User: The target is a Type VI secretion protein from Pseudomonas, possibly just one domain of it.

Target sequence: MSLRFVSPPPVPLGSITTAFPSSLRLEAEGLSQILGLTRLATHRGIEVKIGEENLIIPYRIHHEGDEQACGQLTGVQSILYSCLLTRHYDGRVRQRQLECILSVHEPWIVPFVFQLTGEYVIEILNTVEAHLSEISPTLYGSFIRDNQNYFQATQDRMISYWDCYYRTQYKHRSDYVGFQVFSKFHEFAENY

Starting minibinder: MRELSEEELEEIREGIREARRILEEAHRNGRLSEASFEADEILEALMSKYGLDPPEILRYARRR

Predicted structure:
Amino acid sequence: MSLRFVSPPPVPLGSITTAFPSSLRLEAEGLSQILGLTRLATHRGIEVKIGEENLIIPYRIHHEGDEQACGQLTGVQSILYSCLLTRHYDGRVRQRQLECILSVHEPWIVPFVFQLTGEYVIEILNTVEAHLSEISPTLYGSFIRDNQNYFQATQDRMISYWDCYYRTQYKHRSDYVGFQVFSKFHEFAENY
Amino acid sequence: MRELSEEELEEIREGIREARRILEEAHRNGRLSEASFEADEILEALMSKYGLDPPEILRYARRR
Repeated sequence: MSLRFVSPPPVPLGSITTAFPSSLRLEAEGLSQILGLTRLATHRGIEVKIGEENLIIPYRIHHEGDEQACGQLTGVQSILYSCLLTRHYDGRVRQRQLECILSVHEPWIVPFVFQLTGEYVIEILNTVEAHLSEISPTLYGSFIRDNQNYFQATQDRMISYWDCYYRTQYKHRSDYVGFQVFSKFHEFAENY
Repeated sequence: MRELSEEELEEIREGIREARRILEEAHRNGRLSEASFEADEILEALMSKYGLDPPEILRYARRR
């Protein structure tokens, strides 16, 4: 018997501009040119719905630079770069950049934060949990309702990571941070 | 994705077992935050080497 909620298959990224709404295309193109991000095309990403658009959120990027790479970025471009860096192969980079975007209340930020809740680095989950009172329940609730299959697949992934890596340490589900985070996400989807 | 040999699969499984060991030891000695990044380094290196996305490597961590 197959899993009840099968994760959507990964899709080719193509270009980093597909990770952001079309209204940000020029800023994303400028970012790519300034930082030479043609090598950021990872193997694949996951398609999500934001408003009326489908965006492709990369699973990982292999980029050797960091946020100090250039002072040429606009404020918007700095936020876009932080979003991309939450896909970085180094979890310490992912966590630092997550802290930079958690306070940005735009619909297109949400998938970058949400995808990290299906991660295996408990410190990243702790970061999300610590900021739950500061994120927009409306934006996250809307995202979850618009992306229900992806939400369920990500929750299943969180549960699997708990079972694989953390269950011996956190035997009761309520003790593991992932379940606390997803409890709030369910509240957002149902009440906001 | 290319087909992985039995030797390549065992390398992935050993890395997952090592990541698990690191996390269990760190919990007992109160160093779980640092250890979670160390486990990340192991898992991310395997994903890079074998071209695996995060959901794909999880499949090797489950019992089969």

Every structure and binding effect discussed here is computed rather than measured.

The first step is Y50F/P54A. Binder Y50 has no steady contact, while P54 rests on target Y59 and hydrogen-bonds through its backbone to target Y161. Does the variant bind more tightly or more loosely than the start?

Reply: Far more loosely, by prediction. A54 lies against target Y120 instead, and binder S36 and E44 lose their packing on target V121 and R60. The binder may sit differently, but neither mutation can be blamed alone. The start remains the running best.

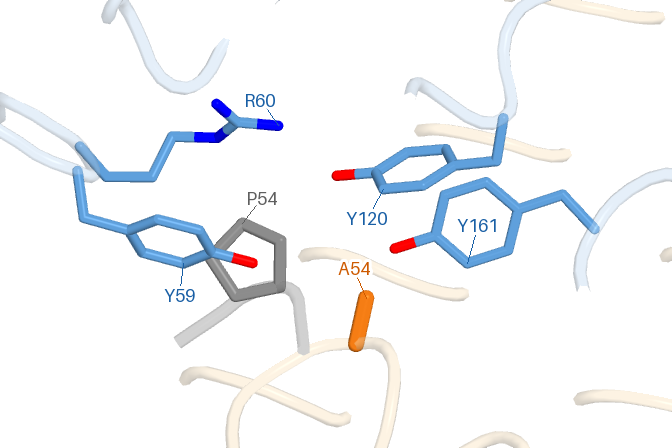
P54A near target Y59, Y120 and Y161, with the old side chain gray, the new one orange and target residues blue. These views use one predicted model apiece and draw its polar contacts as dashes; the text counts only contacts that most of the models share.

User: Binder S33 hydrogen-bonds to target E123, G51 has no steady partner, and A61 touches target C164. Does S33D/G51K/A61Q undermine the running best?

Reply: No, it keeps pace in the predictions, though it is not kept. Q61 reaches target Y161 and Y165, hydrogen-bonding to the latter, while D33 puts a negative charge beside E123. Gain and cost may cancel.

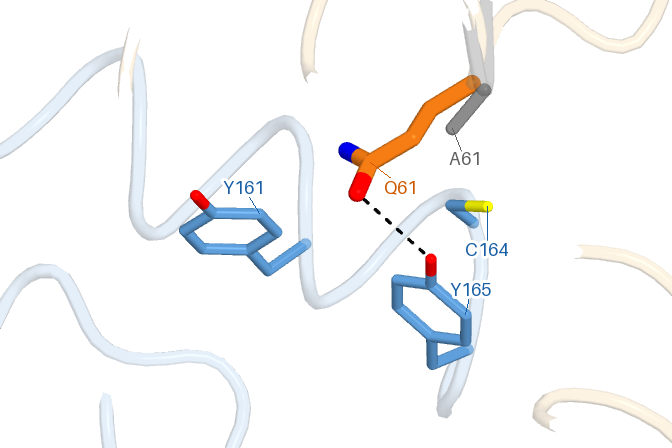
A61Q with target Y161, C164 and Y165.

User: Binder L23 lies on target Y165 and Y166, E44 forms salt bridges with target R60 and R94, and A61 touches C164. Does L23Q/E44R/A61L make a better or a worse binder?

Reply: A much worse one, as modelled. Q23 keeps both tyrosines and L61 gains aromatic neighbours, but R44 on the binder loses both bridges. Placing a positive charge near two target arginines is the likeliest problem.

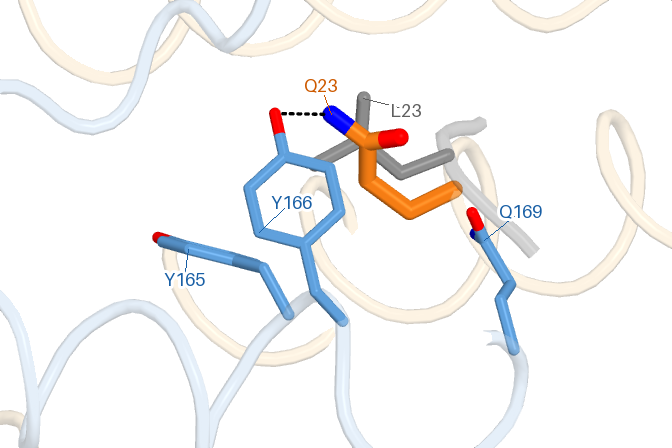
L23Q with target Y165, Y166 and Q169.

User: Binder F37 covers target G91, R92, Q95, V121 and E123, D40 bonds to target G91, R94 and Y120, and A61 touches C164. Is F37I/D40E/A61P tighter or looser?

Reply: Much looser in the prediction, with no reliable placement on the target. Proline may distort the third helix, and isoleucine may cover less than the ring did, but the effects cannot be separated.

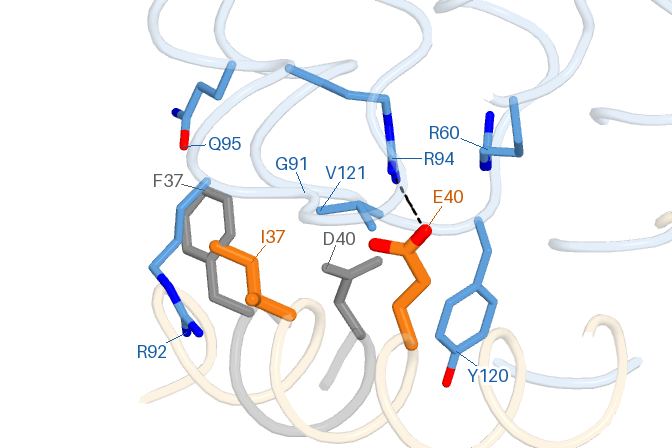
D40E and F37I near target G91, R92, R94, Y120 and V121.

User: Binder S33 hydrogen-bonds to target E123, and E41 pairs with target R92. Does S33I/E41M undermine the running best?

Reply: Yes, severely, according to the predictions. I33 touches E123 without a hydrogen bond, and M41 finds no lasting partner. Greasy side chains probably suit this charged patch poorly.

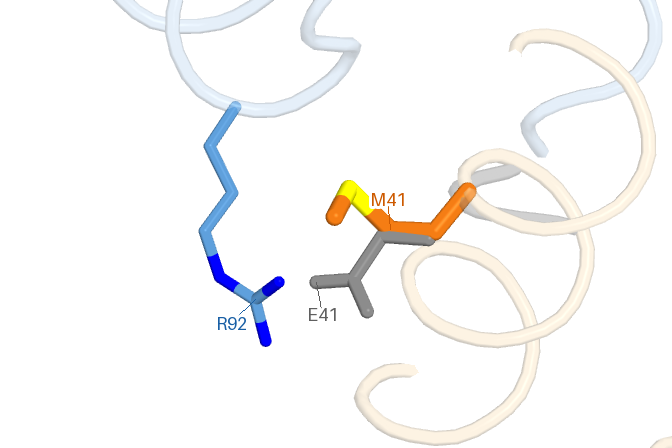
E41M with target R92.

User: Binder I16, R20 and L43 all touch target Y165. R20 also bonds to the backbone of target C164, and L43 touches target Y120. Is I16V/R20K/L43V better or worse?

Reply: Worse, as computed. V16 only grazes the target, K20 loses the backbone bond, and V43 keeps Y120 alone. The smaller side chains seem to leave Y165 less well enclosed.

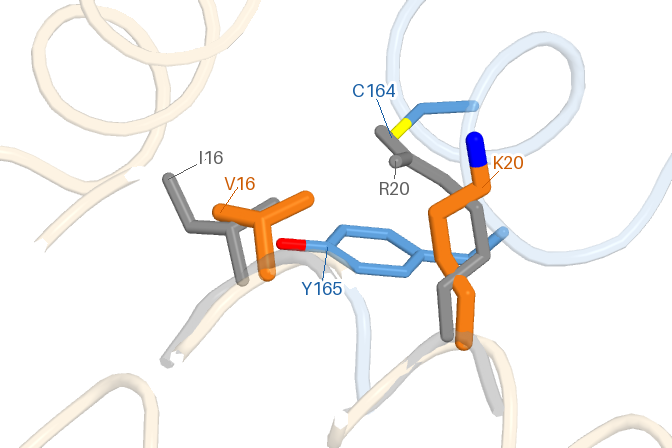
R20K and I16V with target C164 and Y165.

User: Binder D40 and E44 both pair with target R94 and hydrogen-bond to Y120, and E44 also pairs with R60. Does D40I/E44F bind more tightly or more loosely?

Reply: It is predicted to bind far more loosely, and no dependable pose emerges. Removing both acids probably leaves the target's arginines without polar partners.

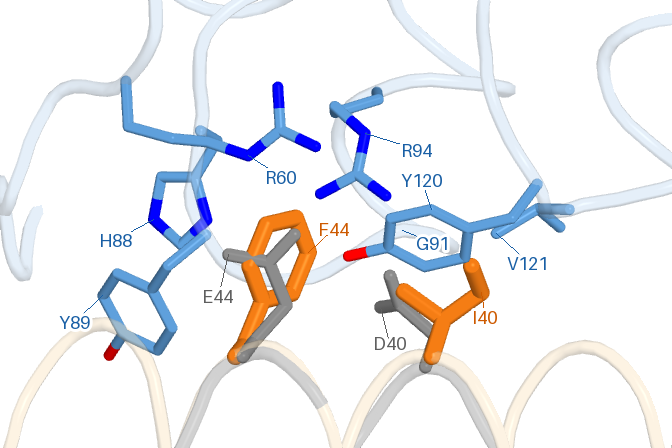
D40I and E44F, overlaid on the earlier design's pose, near target R60, R94 and Y120.

User: Binder E24 hydrogen-bonds to target T168, H27 rests on target Q169 and Y170, and D40 pairs with R94 close to the target's acidic D90 and E119. Does E24R/H27S/D40N undermine the running best?

Reply: No, predicted binding holds level, and the start stays in place. R24 and S27 make little contact, but N40 hydrogen-bonds to R94, Y120 and the backbone of target Y89. Hydrogen bonding may matter more than charge at this position.

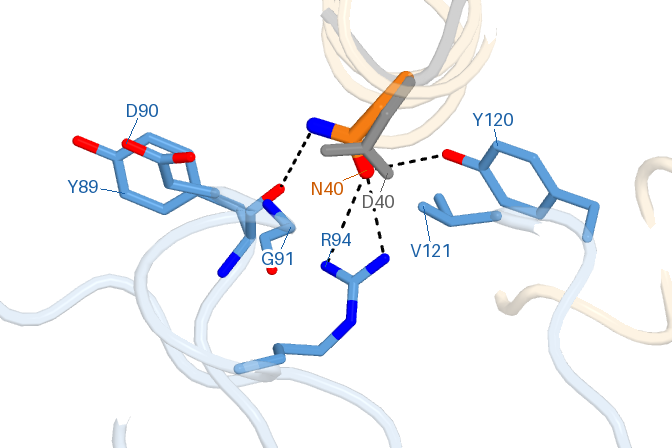
D40N among target Y89, D90, R94 and Y120.

User: Binder A35 has no steady contact, L43 sits against target Y120 and Y165, and P55 touches target Y59. Is A35G/L43I/P55E better or worse?

Reply: A better binder, by prediction, and it becomes the running best. I43 keeps both tyrosines, G35 stays off the target, and E55 forms a salt bridge with target R157. That pairing may help, though no mutation is isolated.

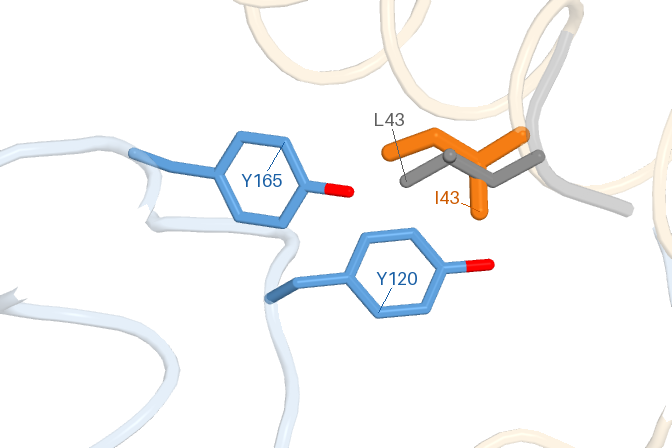
L43I with target Y120 and Y165.

User: Binder L23 lies on target Y165 and Y166, F37 covers the patch around target R92 and V121, and D40 bonds to G91, R94 and Y120. Is L23R/F37I/D40S tighter or looser than the running best?

Reply: Far looser, as modelled, and the binder shifts. R23 still meets the tyrosines, but I37 keeps only R92 and E123, and S40 merely touches Y120. The second helix probably loses much of its anchorage.

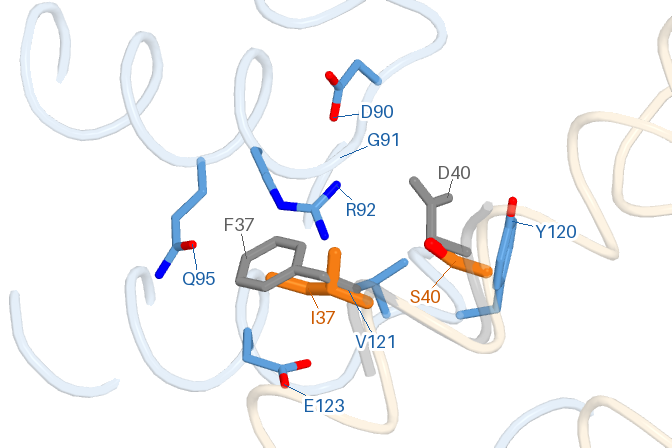
F37I and D40S near target G91, R92, Y120, V121 and E123.

User: Binder E55 pairs with target R157, while binder R59 has no steady contact. Does E55A/R59N undermine the running best?

Reply: No, it is predicted to build on it, and both mutations carry forward. A55 packs against R157 and bonds through its backbone to target Y161. N59 touches target L3, and binder M47 gains target Y59 and R60. Closer seating may outweigh the lost salt bridge.

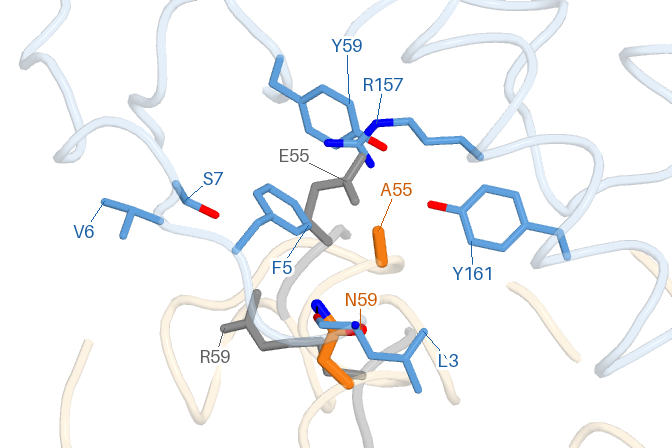
E55A and R59N near target L3, F5, R157 and Y161.

User: Binder H27 rests on target Q169 and Y170, S33 bonds to target E123, and D53 touches target Y59 and pairs with R157. Is H27D/S33T/D53N better or worse?

Reply: Much worse, as computed. T33 keeps its bond, but D27 loses Y170, N53 loses the R157 bridge, and binder E56 parts from target R44. Weaker charge pairing around the binder's loop may contribute.

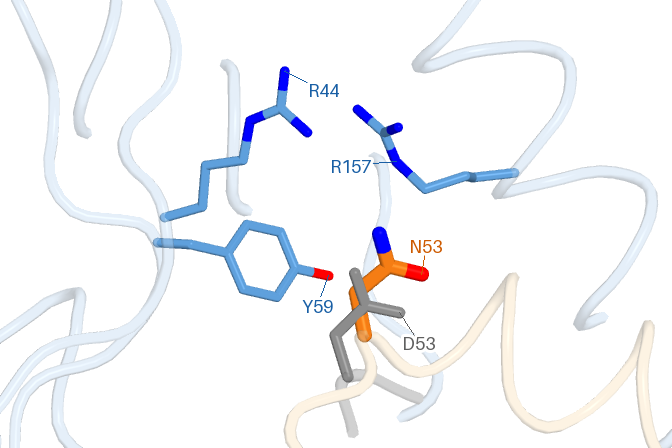
D53N with target R44, Y59 and R157.

User: Binder D40 bonds to target G91, R94 and Y120, A55 meets R157 and Y161, and L58 lies on target S160, Y161, C164 and Y165. Is D40E/A55E/L58I tighter or looser?

Reply: Neither; predicted binding is about the same, so the running best stands. E40 keeps its G91 and R94 bonds, E55 keeps the alanine's contacts, and I58 gives up only S160. Glutamate evidently fits at 40, which points to F37I or A61P in the earlier combination.

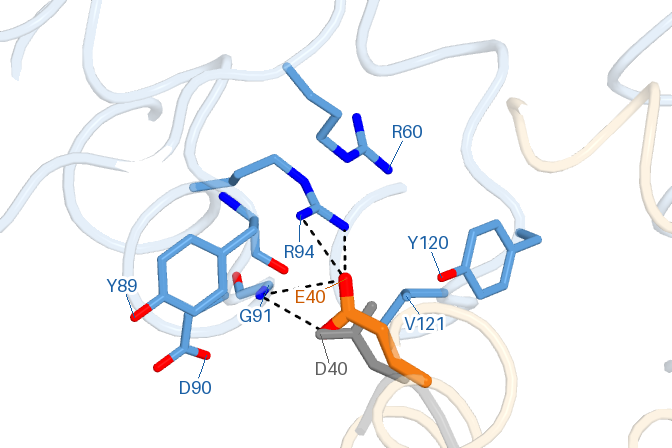
D40E among target D90, G91, R94, Y120 and V121.

User: Binder E24 now only brushes target T168 and Q169, and E56 pairs with target R44. Does E24P/E56A undermine the running best?

Reply: Yes, the predictions say it does. P24 hardly reaches the target, A56 has no steady partner, and binder D53 loses its bridge to R157. Lost charge pairing, proline within the first helix, or both could explain it.

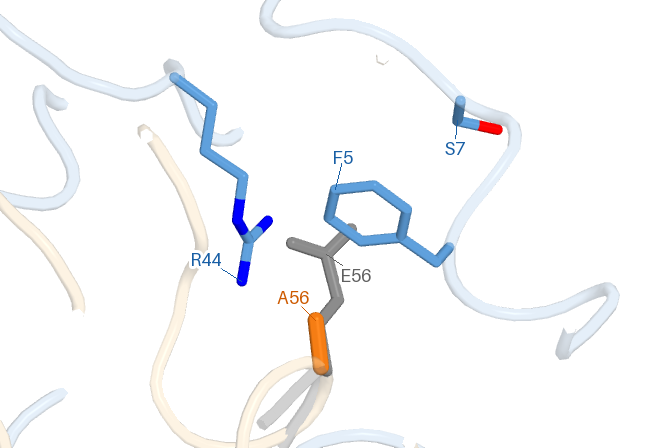
E56A near target F5, S7 and R44.

User: Binder I43 meets target Y120 and Y165, L58 lies along the target helix from S160 to Y165, and N59 touches target L3. Is I43L/L58I/N59S better or worse?

Reply: Neither; it stays comparable in the predictions and is not adopted. L43 keeps both tyrosines, I58 keeps Y161, C164 and Y165, and S59 loses L3. Leucine and isoleucine appear largely interchangeable at these sites.

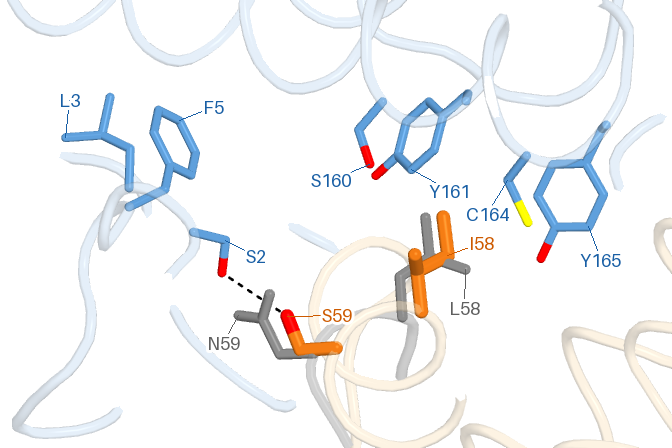
L58I and N59S near target L3, S160, Y161, C164 and Y165.

User: Binder D40 bonds to target G91, R94 and Y120, P54 packs against target Y59, Y120 and Y161, and L58 lies on S160, Y161, C164 and Y165. Is D40E/P54A/L58I tighter or looser?

Reply: Tighter, as modelled, making it the running best. E40 and I58 keep most of the old contacts. A54 stays on Y120 and Y161 and adds a backbone hydrogen bond to Y59, plausibly through the amide hydrogen that proline lacks.

D40E/L58I was neutral alongside A55E, so P54A may be what helps. It fared badly with Y50F in the starting design, however, so context seems to matter. Binder E41 also loses its R92 bridge here, suggesting that pairing is dispensable.

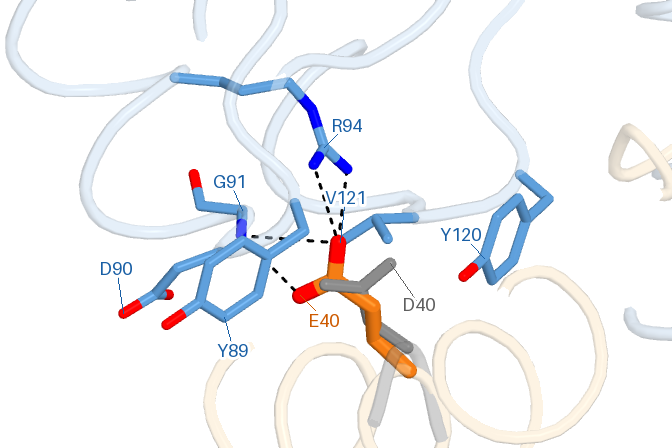
D40E near target Y89, G91, R94, Y120 and V121.

User: Binder E24 brushes target T168 and Q169, A54 bonds to target Y59 and touches Y120 and Y161, and E56 pairs with target R44. Does E24P/A54L/E56N undermine the running best?

Reply: Yes, by a wide predicted margin. L54 keeps Y120 and Y161 but loses the Y59 bond, N56 loses the salt bridge, and P24 barely makes contact. Leucine may be too bulky here, though the other two mutations resemble the unfavorable E24P/E56A.

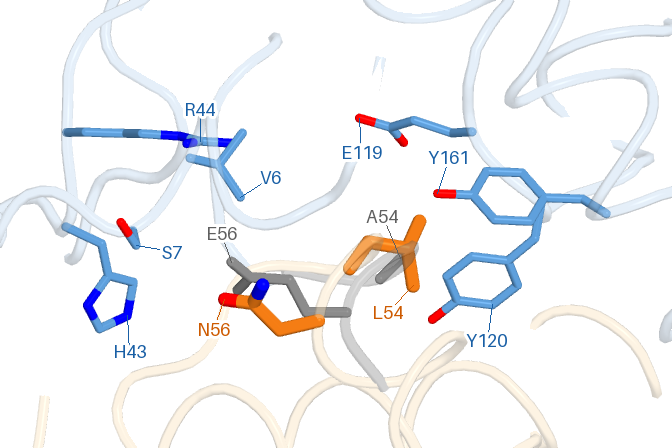
A54L and E56N near target H43, R44, Y120 and Y161.

User: Which design is best overall?

Reply: The one carrying A35G/D40E/L43I/P54A/P55A/L58I/R59N, which has a confidently modelled interface and is predicted to bind far better than the start.

Final sequence: MRELSEEELEEIREGIREARRILEEAHRNGRLSEGSFEAEEIIEALMSKYGLDAAEIINYARRR

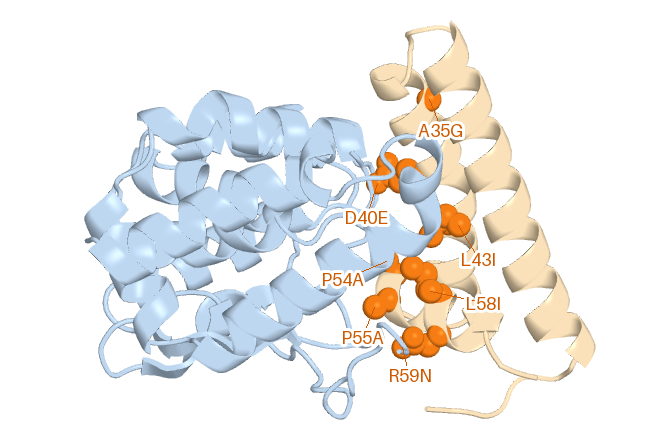
The whole final complex, with the target pale blue, the binder pale orange and side chains that differ from the start as orange spheres.

User: What does this target want from a binder?

Reply: The predictions favor hydrophobic packing on its tyrosines, with acidic partners for nearby arginines. Binder L23 and a leucine or isoleucine at 43 and 58 cover target Y120, Y161, Y165 and Y166. Binder F37 spreads over target G91, R92 and V121, and R20 bonds to the backbone of C164.

Position 40 suits a hydrogen-bonding partner for target R94: aspartate, glutamate or asparagine. Acids at binder 44, 53 and 56 pair with target R60, R157 and R44. Alanines at 54 and 55 leave the backbone free to bond to target Y59 and Y161.

The predictions disfavor removing the acids at 44, 53 or 56, shrinking F37 or the residues around Y165, greasy side chains at 33, 40 or 41, leucine at 54, and proline at 24 or 61. Every step combines mutations, so these preferences for single positions remain inferences.